Q: What surface of 16S rRNA aminocarboxypropyltransferase does this 85-residue minibinder cover?

The target sequence is: MELHVRYEGDDDPEKCTARKLARFDLAALHRTGRETPAGVVLNPHAERALSPADDTDMLVALDCSWETAGRAMFEIDGEHRALPFLVAANPVNYGQPFQLNTVEAFAGALAILGRWERAEELLSKFTWGHTFLELNEEPLRRYADCEDSSEVVAVQQAYLDAGED

The starting binder is: SLEKYKRIYKEMKYMTLKEMYEELLKLIEEVGEGDEELKKELMFNLKLIADMVNNSDDPDDLEEARNNYMMYYKKAMRKYKEKNQ

Predicted complex (target, then binder):
């Protein structure tokens, strides 16, 4: 599985996990949408949830610190998918639903696509990383057992309704 | 004021880890004034970032901690703005 990141701004602290993954040759960084290969694009604004039906060899994460997808986002081809309900483990957003950073987004997507060991490899580069799979083990296992996006959406409802209890 | 905190944020990239922690603590105490649950929540995440520094000598972990302090300061400034609007 190839991992690619579309990013803007060289000195934005929010891209630190993407840069760390690139330093370990676990992901490739791209400054423009045209240089970013087509695959499954992890996009929180996508209408369709990521599911095991998304057969791909390429994941693309969007790590844009600026407020607009703009023209750069138009240039990223591929299948855009939103991650279902998952809880952040990173220290900045710990315990918050959906507030995943780049490495967490990749790890969640990999786990849903049946690549659990690869998700562990990415997260191992971060001292808090193991906590992400611990917090989300049950929902990730259930999402990975789904057939398609509709089943993933149905599964996540249990966590949206009961996750605060 | 929010303008004071914006200036501090722009200067954070030149601070030591200790200085970043101290500035973030000052902001959290102001944001959490009168709201003990919010203060406790904000302090918990600050502690998680500080634990990366205390538990590692790895330059990659220290760089991550610096970036997390900056990102969390920005998050705390947003909460300050929301509370004062």
């Amino acid at each position: 599985m190839e991992l690619h990141v579309r990013y803007e701004g060289d000195d934005d602290p929010e891209k630190c996990t993407a840069r760390k993954l690139a330093r370990f040759d676990l992901a490739a960084l791209h400054r423009t949408g045209r240089e970013t290969p087509a695959g499954v694009v992890l996009n929180p604004h996508a209408e369709r949830a990521l599911s095991p039906a998304d057969d791909t060899d390429m994941l693309v994460a969007l790590d844009c610190s600026w407020e607009t997808a703009g023209r750069a986002m138009f240039e990223i081809d591929g299948e855009h998918r939103a991650l279902p309900f998952l809880v952040a483990a990173n220290p900045v957003n710990y315990g918050q639903p959906f507030q995943l950073n780049t490495v967490e987004a990749f790890a969640g997507a990999l786990a849903i696509l049946g690549r659990w060991e690869r998700a562990e490899e990415l997260l191992s580069k971060f001292t808090w990383g193991h906590t992400f799979l611990e917090l989300n083990e049950e929902p990730l296992r259930r999402y990975a057992d789904c057939e398609d996006s509709s089943e993933v959406v149905a599964v996540q409802q249990a966590y949206l309704d009961a996750g605060e209890d | 004021s929010l303008e004071k905190y914006k200036r501090i944020y722009k200067e954070m990239k030149y601070m030591t880890l200790k200085e970043m922690y101290e500035e973030l603590l000052k902001l959290i105490e102001e944001v959490g004034e009168g709201d003990e649950e919010l203060k406790k929540e904000l302090m918990f995440n600050l502690k998680l970032i500080a634990d990366m520094v205390n538990n590692s000598d790895d330059p990659d972990d220290l760089e991550e901690a610096r970036n997390n302090y900056m990102m969390y300061y920005k998050k705390a400034m947003r909460k300050y703005k929301e509370k004062n609007q």

A: It covers two loops and the helical surface beside them. Binder helix 3 lies against the target loop carrying Pro91, Val92 and Tyr94. Helix 4 also meets that loop, and reaches the target's Pro13 and Glu14 in another loop, its positively charged Lys20 and Arg23, and its aromatic Phe126 and Trp128. All structures and all effects on binding described here are computed, not measured. Each mutant is compared with the parent sequence, meaning the best design up to that point.

Q: The first mutant changes binder alanine 50 to serine and glutamate 64 to aspartate. What happens?

A: Ala50, in helix 3, has no steady target contact. Glu64, in helix 4, forms a salt bridge with target Lys20, rests against Phe126 and hydrogen-bonds to Trp128. Predicted affinity is far higher, and this mutant becomes the parent sequence.

Asp64 gives up the aromatic contacts but keeps the salt bridge and packs against target Lys20. Binder Asp61 gains contact with target Thr127, while binder Met52 leaves target Pro91. The shorter acid may fit the lysine better, though its effect cannot be separated from the serine's.

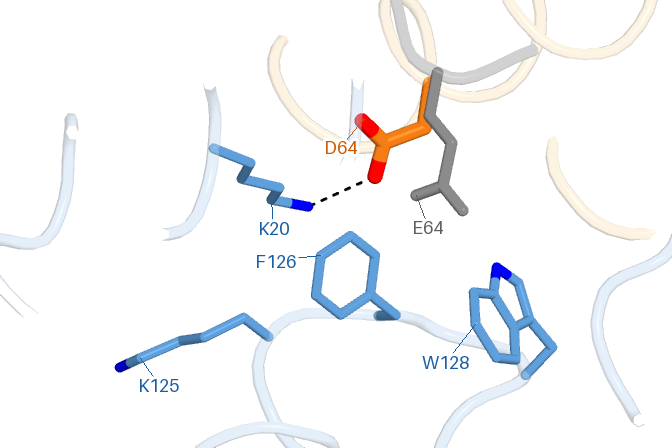
Glutamate 64 to aspartate, with the old side chain gray, the new one orange, and target Lys20, Lys125, Phe126 and Trp128 blue. The close-ups each come from a single predicted structure, whose polar contacts are dashed; the text goes by what most predictions agree on, which may be fewer bonds.

Q: What about asparagine 68 to isoleucine with methionine 70 to glutamate?

A: Both sit in helix 4, Asn68 against target Val92 and Met70 against target Pro13. The mutant ranks far worse, and no reliable binding arrangement emerges. A charge beside the nonpolar proline may be unfavorable, but either substitution could be responsible.

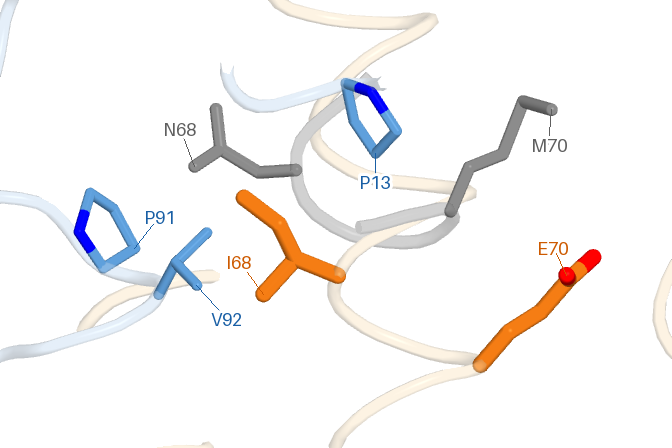
Asparagine 68 to isoleucine and methionine 70 to glutamate, with target Pro13, Pro91 and Val92.

Q: And aspartate 64 to proline?

A: This replaces the acid paired with target Lys20. Predicted affinity is much lower, and the binder cannot be placed with confidence. Proline has neither a charge nor a backbone amide hydrogen, so it probably both removes the salt bridge and disturbs helix 4.

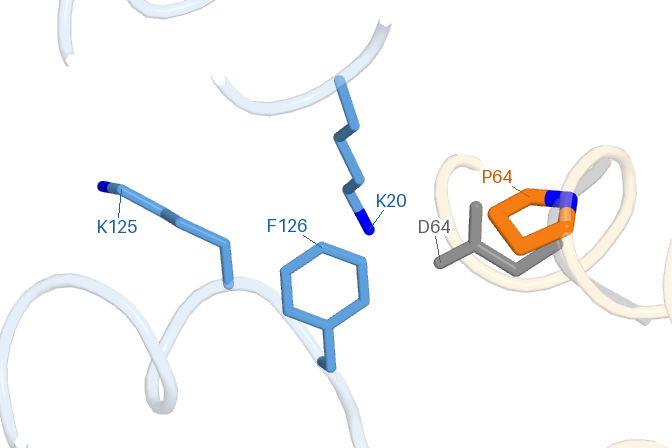
Aspartate 64 to proline, overlaid on the parent's pose beside target Lys20, Lys125 and Phe126.

Q: How does leucine 48 to isoleucine fare alongside tyrosine 72 to alanine?

A: Leu48, in helix 3, lies against target Pro91 and Tyr94, and Tyr72, in helix 4, against target Val92. This pair ranks worse. Ile48 keeps both partners, while Ala72 only grazes the valine. Binder Asn45 and Lys75 now pack against that valine, Asn68 shifts from it to target Pro91, and Lys75 loses its hydrogen bond to target Asn93. Alanine may be too small, or isoleucine's branching near the backbone may suit the helix less well.

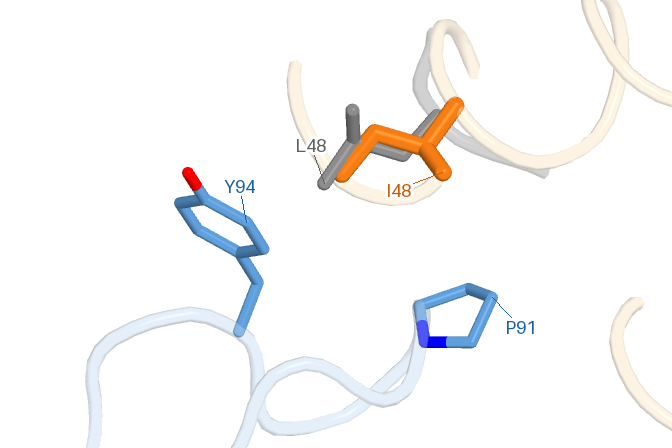
Leucine 48 to isoleucine, with target Pro91 and Tyr94.

Q: Suppose the substitutions are glutamate 41 to aspartate and leucine 48 to arginine?

A: Glu41, in helix 3, only brushes target Gln96, whereas Leu48 covers target Pro91 and Tyr94. The result is far lower predicted affinity, with no dependable model of the complex. A long, charged arginine on that hydrophobic patch is the likelier cause, although it is not tested alone.

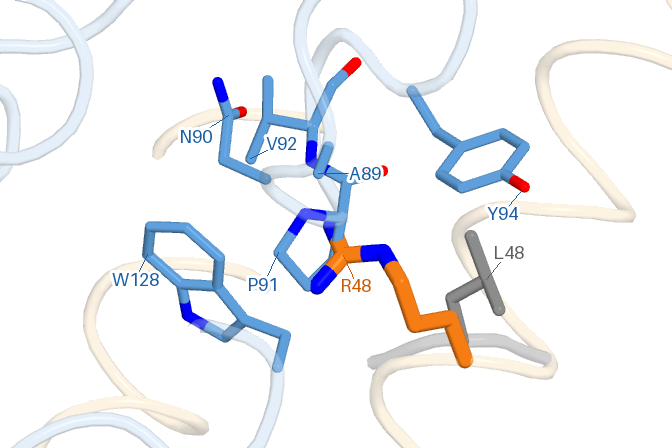
Leucine 48 to arginine, overlaid on the parent's pose near target Pro91, Val92, Tyr94 and Trp128.

Q: What does tyrosine 72 to leucine do by itself?

A: The parent's Tyr72 leans on target Val92. The mutant ranks better and takes over as the parent sequence, carrying Ser50 and Asp64 with it. Leu72 hardly reaches the valine, but binder Asn45 now packs against it, and binder Asn68 against target Pro91. Binder Lys75 loses its hydrogen bond to target Asn93. A smaller side chain that is still hydrophobic and favors helices may let its neighbors settle against the loop.

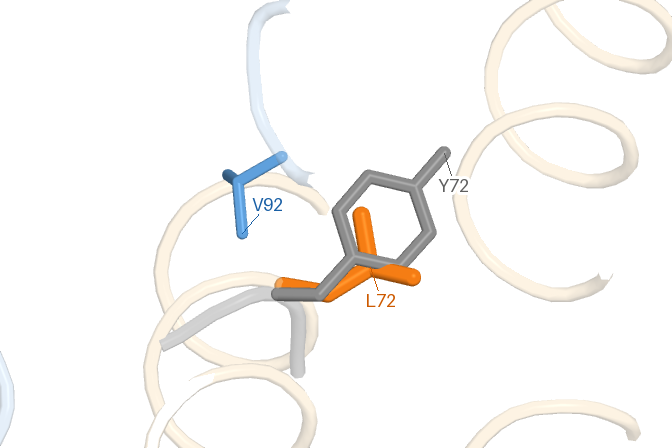
Tyrosine 72 to leucine, with target Val92.

Q: What follows from aspartate 64 to lysine?

A: Asp64 still pairs with target Lys20 in the parent sequence. With lysine there, the design ranks far worse and its placement is uncertain. The reversed charge probably turns attraction into repulsion.

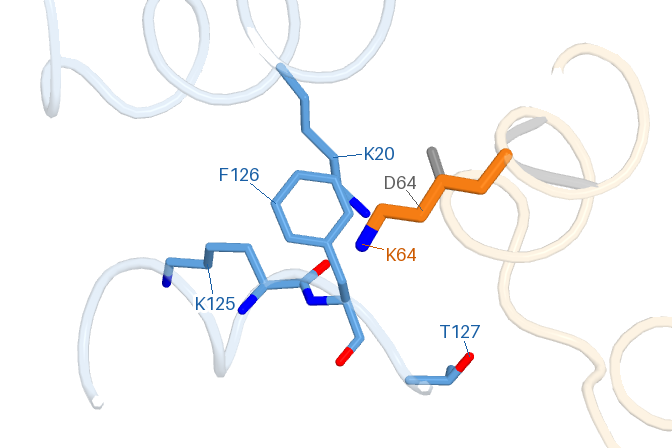
Aspartate 64 to lysine, overlaid on the parent's pose near target Lys20, Lys125, Phe126 and Thr127.

Q: How about glutamate 41 to tyrosine with methionine 52 to phenylalanine?

A: Glu41 skims target Gln96, and Met52, in helix 3, rests on target Trp128 in this parent. Predicted affinity is lower. Tyr41 packs against target Gln96 and hydrogen-bonds to it and to the Tyr94 backbone. Phe52 meets target Thr127 and Trp128, and binder Ile49 meets target Pro91.

However, binder Asn45 loses its hydrogen bond and packing with target Val92, and binder Asn68 loses target Pro91. The rings may gain their contacts at the expense of a more useful fit on the loop.

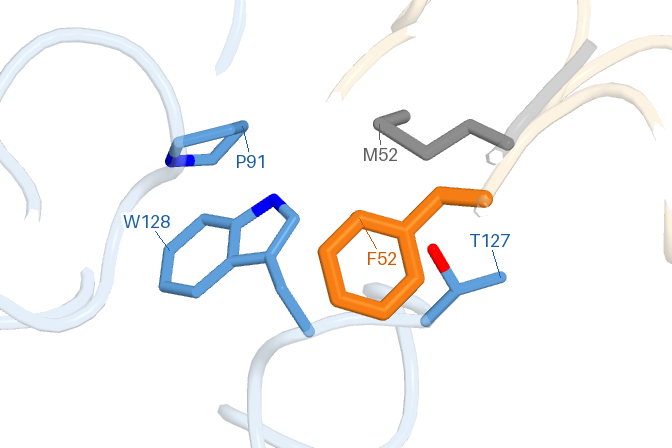
Methionine 52 to phenylalanine, with target Pro91, Thr127 and Trp128.

Q: What of aspartate 64 to glutamate together with asparagine 67 to tyrosine?

A: Asp64 engages target Lys20, and Asn67, a helical turn away, touches target Pro13 and Cys16. The combination ranks worse. Glu64 keeps the salt bridge and regains target Phe126 and Trp128, but Tyr67 holds only the cysteine, and binder Met52 loses target Trp128. This fits a preference for the shorter acid, though the tyrosine may share the blame.

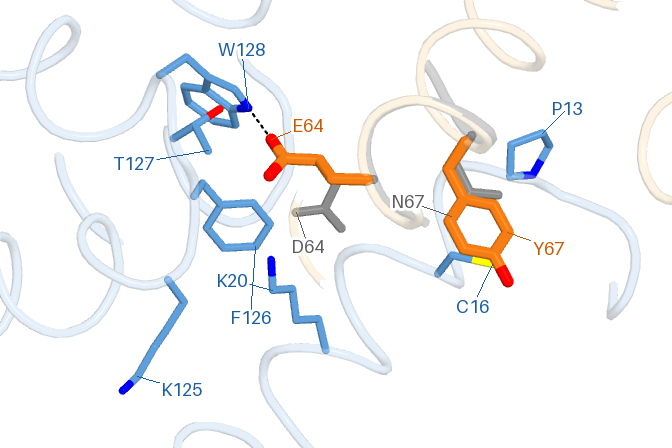
Aspartate 64 to glutamate and asparagine 67 to tyrosine, with target Pro13, Cys16, Lys20, Phe126 and Trp128.

Q: And isoleucine 49 to valine?

A: Ile49, in helix 3, makes only glancing contact with target Pro91 and Val92. Predicted affinity is essentially unchanged, so the parent sequence stays. Val49 still grazes the proline, and the missing carbon apparently contributes little.

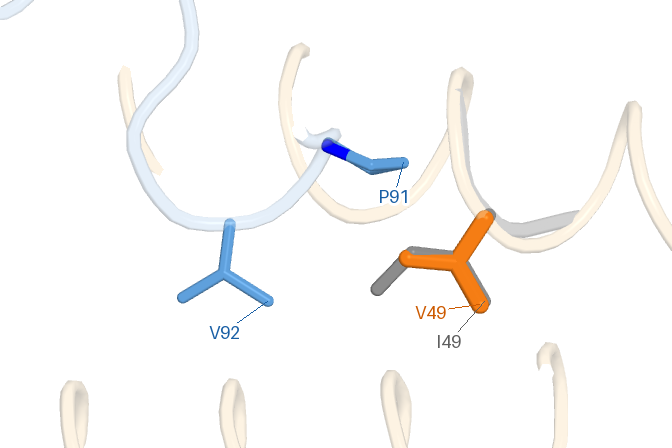
Isoleucine 49 to valine, with target Pro91 and Val92.

Q: What happens with phenylalanine 44 to isoleucine plus isoleucine 49 to phenylalanine?

A: Phe44, in helix 3, sits against target Tyr94, while Ile49 lies at the fringe of the same loop. This mutant ranks far worse, leaving no trustworthy pose to inspect. Losing the contact between aromatic rings could explain it, as could crowding at position 49.

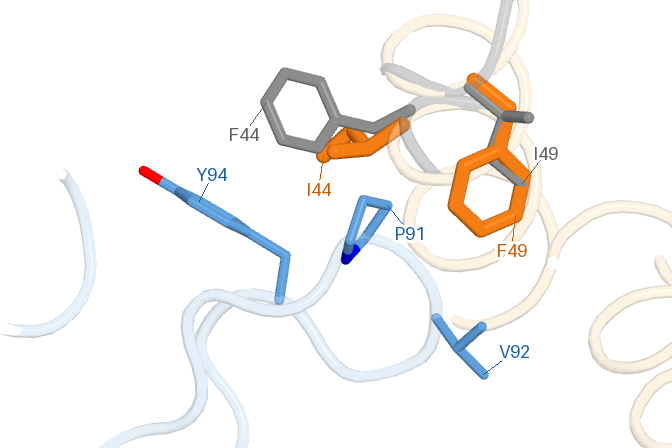
Phenylalanine 44 to isoleucine and isoleucine 49 to phenylalanine, with target Pro91, Val92 and Tyr94.

Q: How does asparagine 45 to tryptophan compare?

A: From helix 3, Asn45 hydrogen-bonds to the backbone of target Pro91 and Val92 and packs against the valine. Predicted affinity is far lower, and the binding geometry is unresolved. Tryptophan probably cannot reproduce the small amide's hydrogen bonds and is too bulky to sit so near the loop.

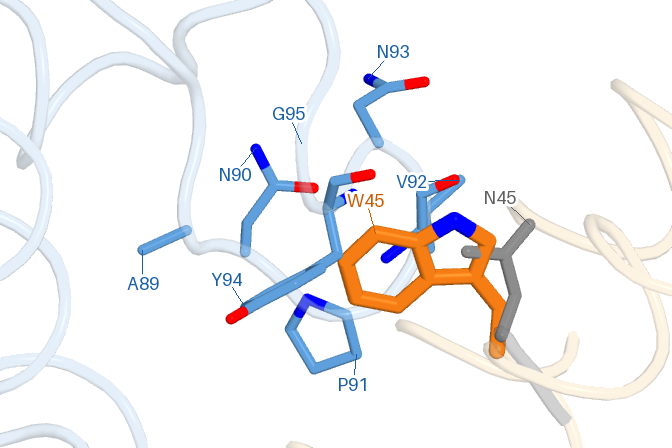
Asparagine 45 to tryptophan, overlaid on the parent's pose beside target Ala89 through Gly95.

Q: What about methionine 52 to isoleucine with lysine 74 to alanine?

A: Met52 contacts target Trp128, and Lys74, in helix 4, forms a salt bridge with target Glu14. The mutant ranks about level with the parent sequence, which is retained. Ile52 only brushes target Thr127 and Trp128, Ala74 has no steady partner, and binder Asn68 loses target Pro91. The lost contacts seem dispensable, perhaps in the salt bridge's case because water competes for the charges.

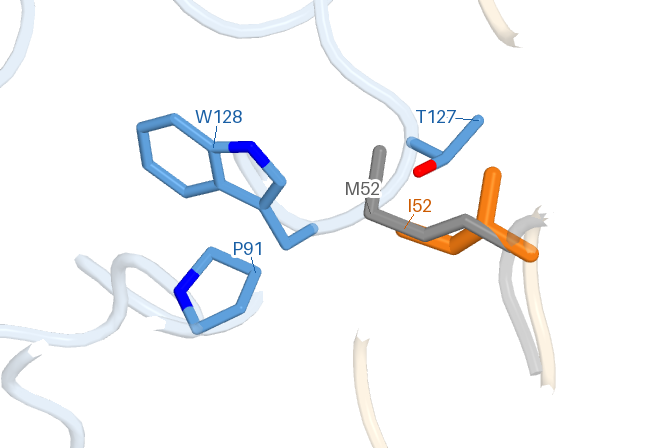
Methionine 52 to isoleucine, with target Pro91, Thr127 and Trp128.

Q: And asparagine 45 to methionine with aspartate 60 to tyrosine?

A: Asn45 bonds to the target loop's backbone, and Asp60, in helix 4, forms a salt bridge with target Arg23. Here predicted affinity is lower. Met45 touches target Val92 without the hydrogen bonds, and Tyr60 lies against target Arg23 and Phe24 without the charge pairing. Binder Ile49 gains target Pro91, binder Asp64 gains target Phe126, and binder Asp61 forms a salt bridge with target Lys20. These additions apparently fail to repay the lost polar contacts, though the cost of each substitution is unknown.

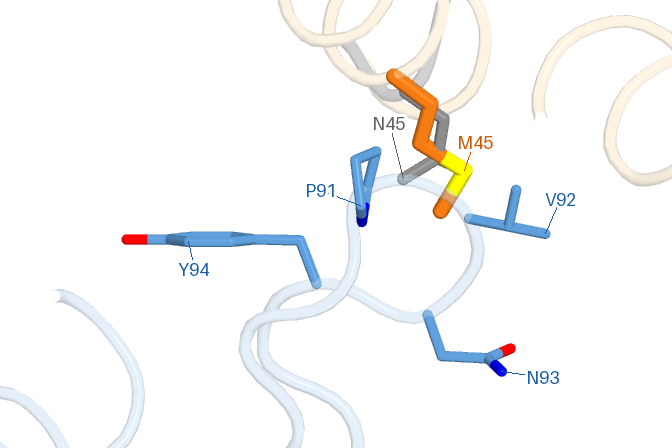
Asparagine 45 to methionine, with target Pro91, Val92, Asn93 and Tyr94.

Q: What does methionine 71 to glutamine do?

A: Met71, in helix 4, spans target Pro13, Glu14 and Val92. The ranking hardly moves, and the substitution is not carried forward. Gln71 keeps those contacts and adds a hydrogen bond to the proline's backbone, while binder Asp64 gains target Phe126. Similar length probably preserves the fit, and the new bond may just offset the cost of taking an amide out of water.

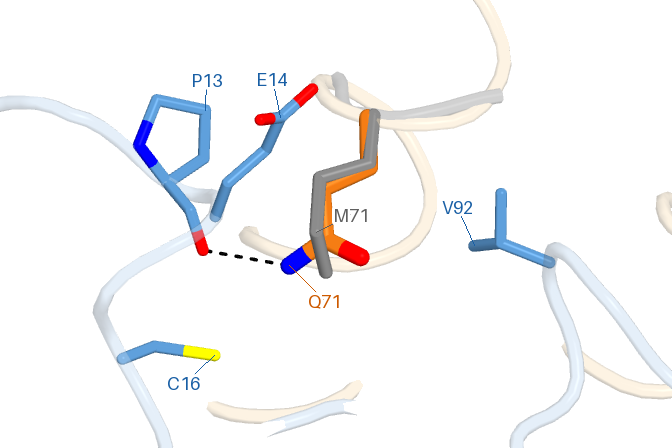
Methionine 71 to glutamine, with target Pro13, Glu14, Cys16 and Val92.

Q: How does leucine 72 to valine fare?

A: Leu72 is only lightly in touch with target Val92. The mutant ranks worse, even though the new side chain packs against that residue. The contacts do not explain this, but valine's weaker preference for helices might.

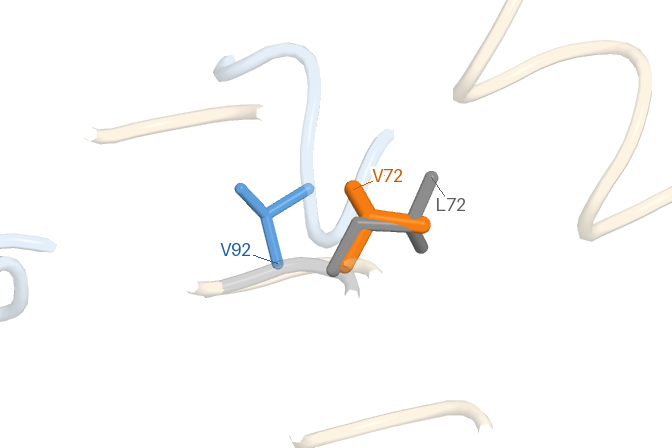
Leucine 72 to valine, with target Val92.

Q: What about aspartate 64 to leucine?

A: Asp64 supplies both packing and a salt bridge at target Lys20. Predicted affinity is much lower. Leu64 instead meets target Cys16 and Phe126, and binder Asp61 pairs with the lysine. The binder's Met52, Asn68 and Lys74 lose the target's Trp128, Pro91 and Glu14, respectively. Neither hydrophobic contact nor a neighboring acid appears to replace the charge at position 64.

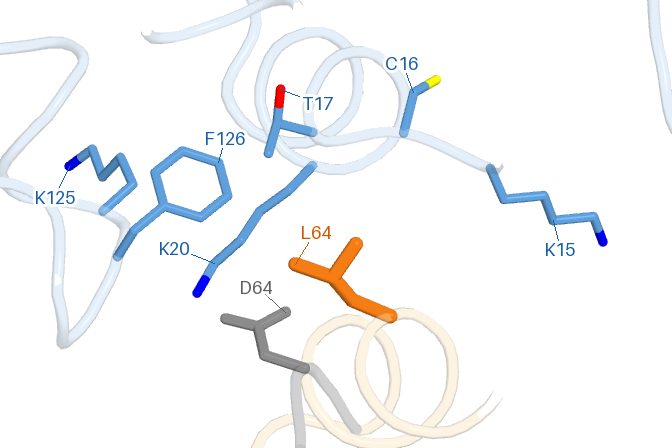
Aspartate 64 to leucine, with target Cys16, Lys20 and Phe126 among the surrounding residues.

Q: Which design ranks best overall?

A: It is the one combining alanine 50 to serine, glutamate 64 to aspartate and tyrosine 72 to leucine. It ranks far better than the start, and its interface is predicted with confidence.

Its sequence is: SLEKYKRIYKEMKYMTLKEMYEELLKLIEEVGEGDEELKKELMFNLKLISDMVNNSDDPDDLEDARNNYMMLYKKAMRKYKEKNQ

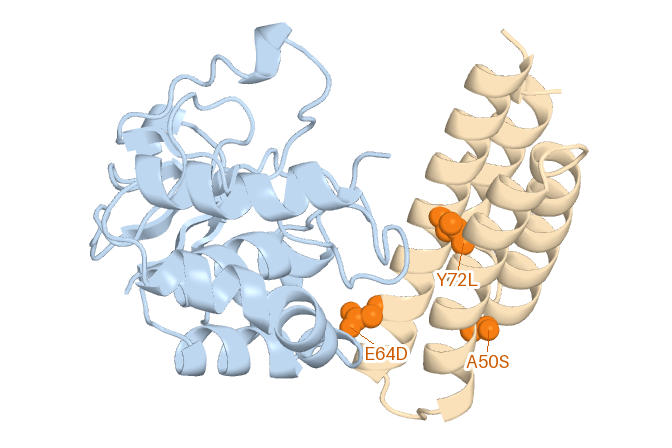
The whole final complex, with the target pale blue, the binder pale orange and the side chains that differ from the start as orange spheres.

Q: So what does this target want from a binder?

A: The predictions favor a short acid at binder position 64, facing target Lys20, and a small amide at 45 that bonds to the backbone of target Pro91 and Val92. At binder position 72 they prefer leucine to tyrosine or valine. Paired substitutions suggest, less firmly, keeping binder Phe44 and Leu48 on the patch around target Tyr94, along with Asp60, Asn67, Asn68 and Met70 on helix 4.

The binder tolerates valine at 49, glutamine at 71, and isoleucine at 52 together with alanine at 74. The predictions argue against proline, lysine or leucine at 64, great bulk at 45, and probably a charge at 48. They also disfavor designs that add aromatic contacts while giving up hydrogen bonds to the target loop's backbone.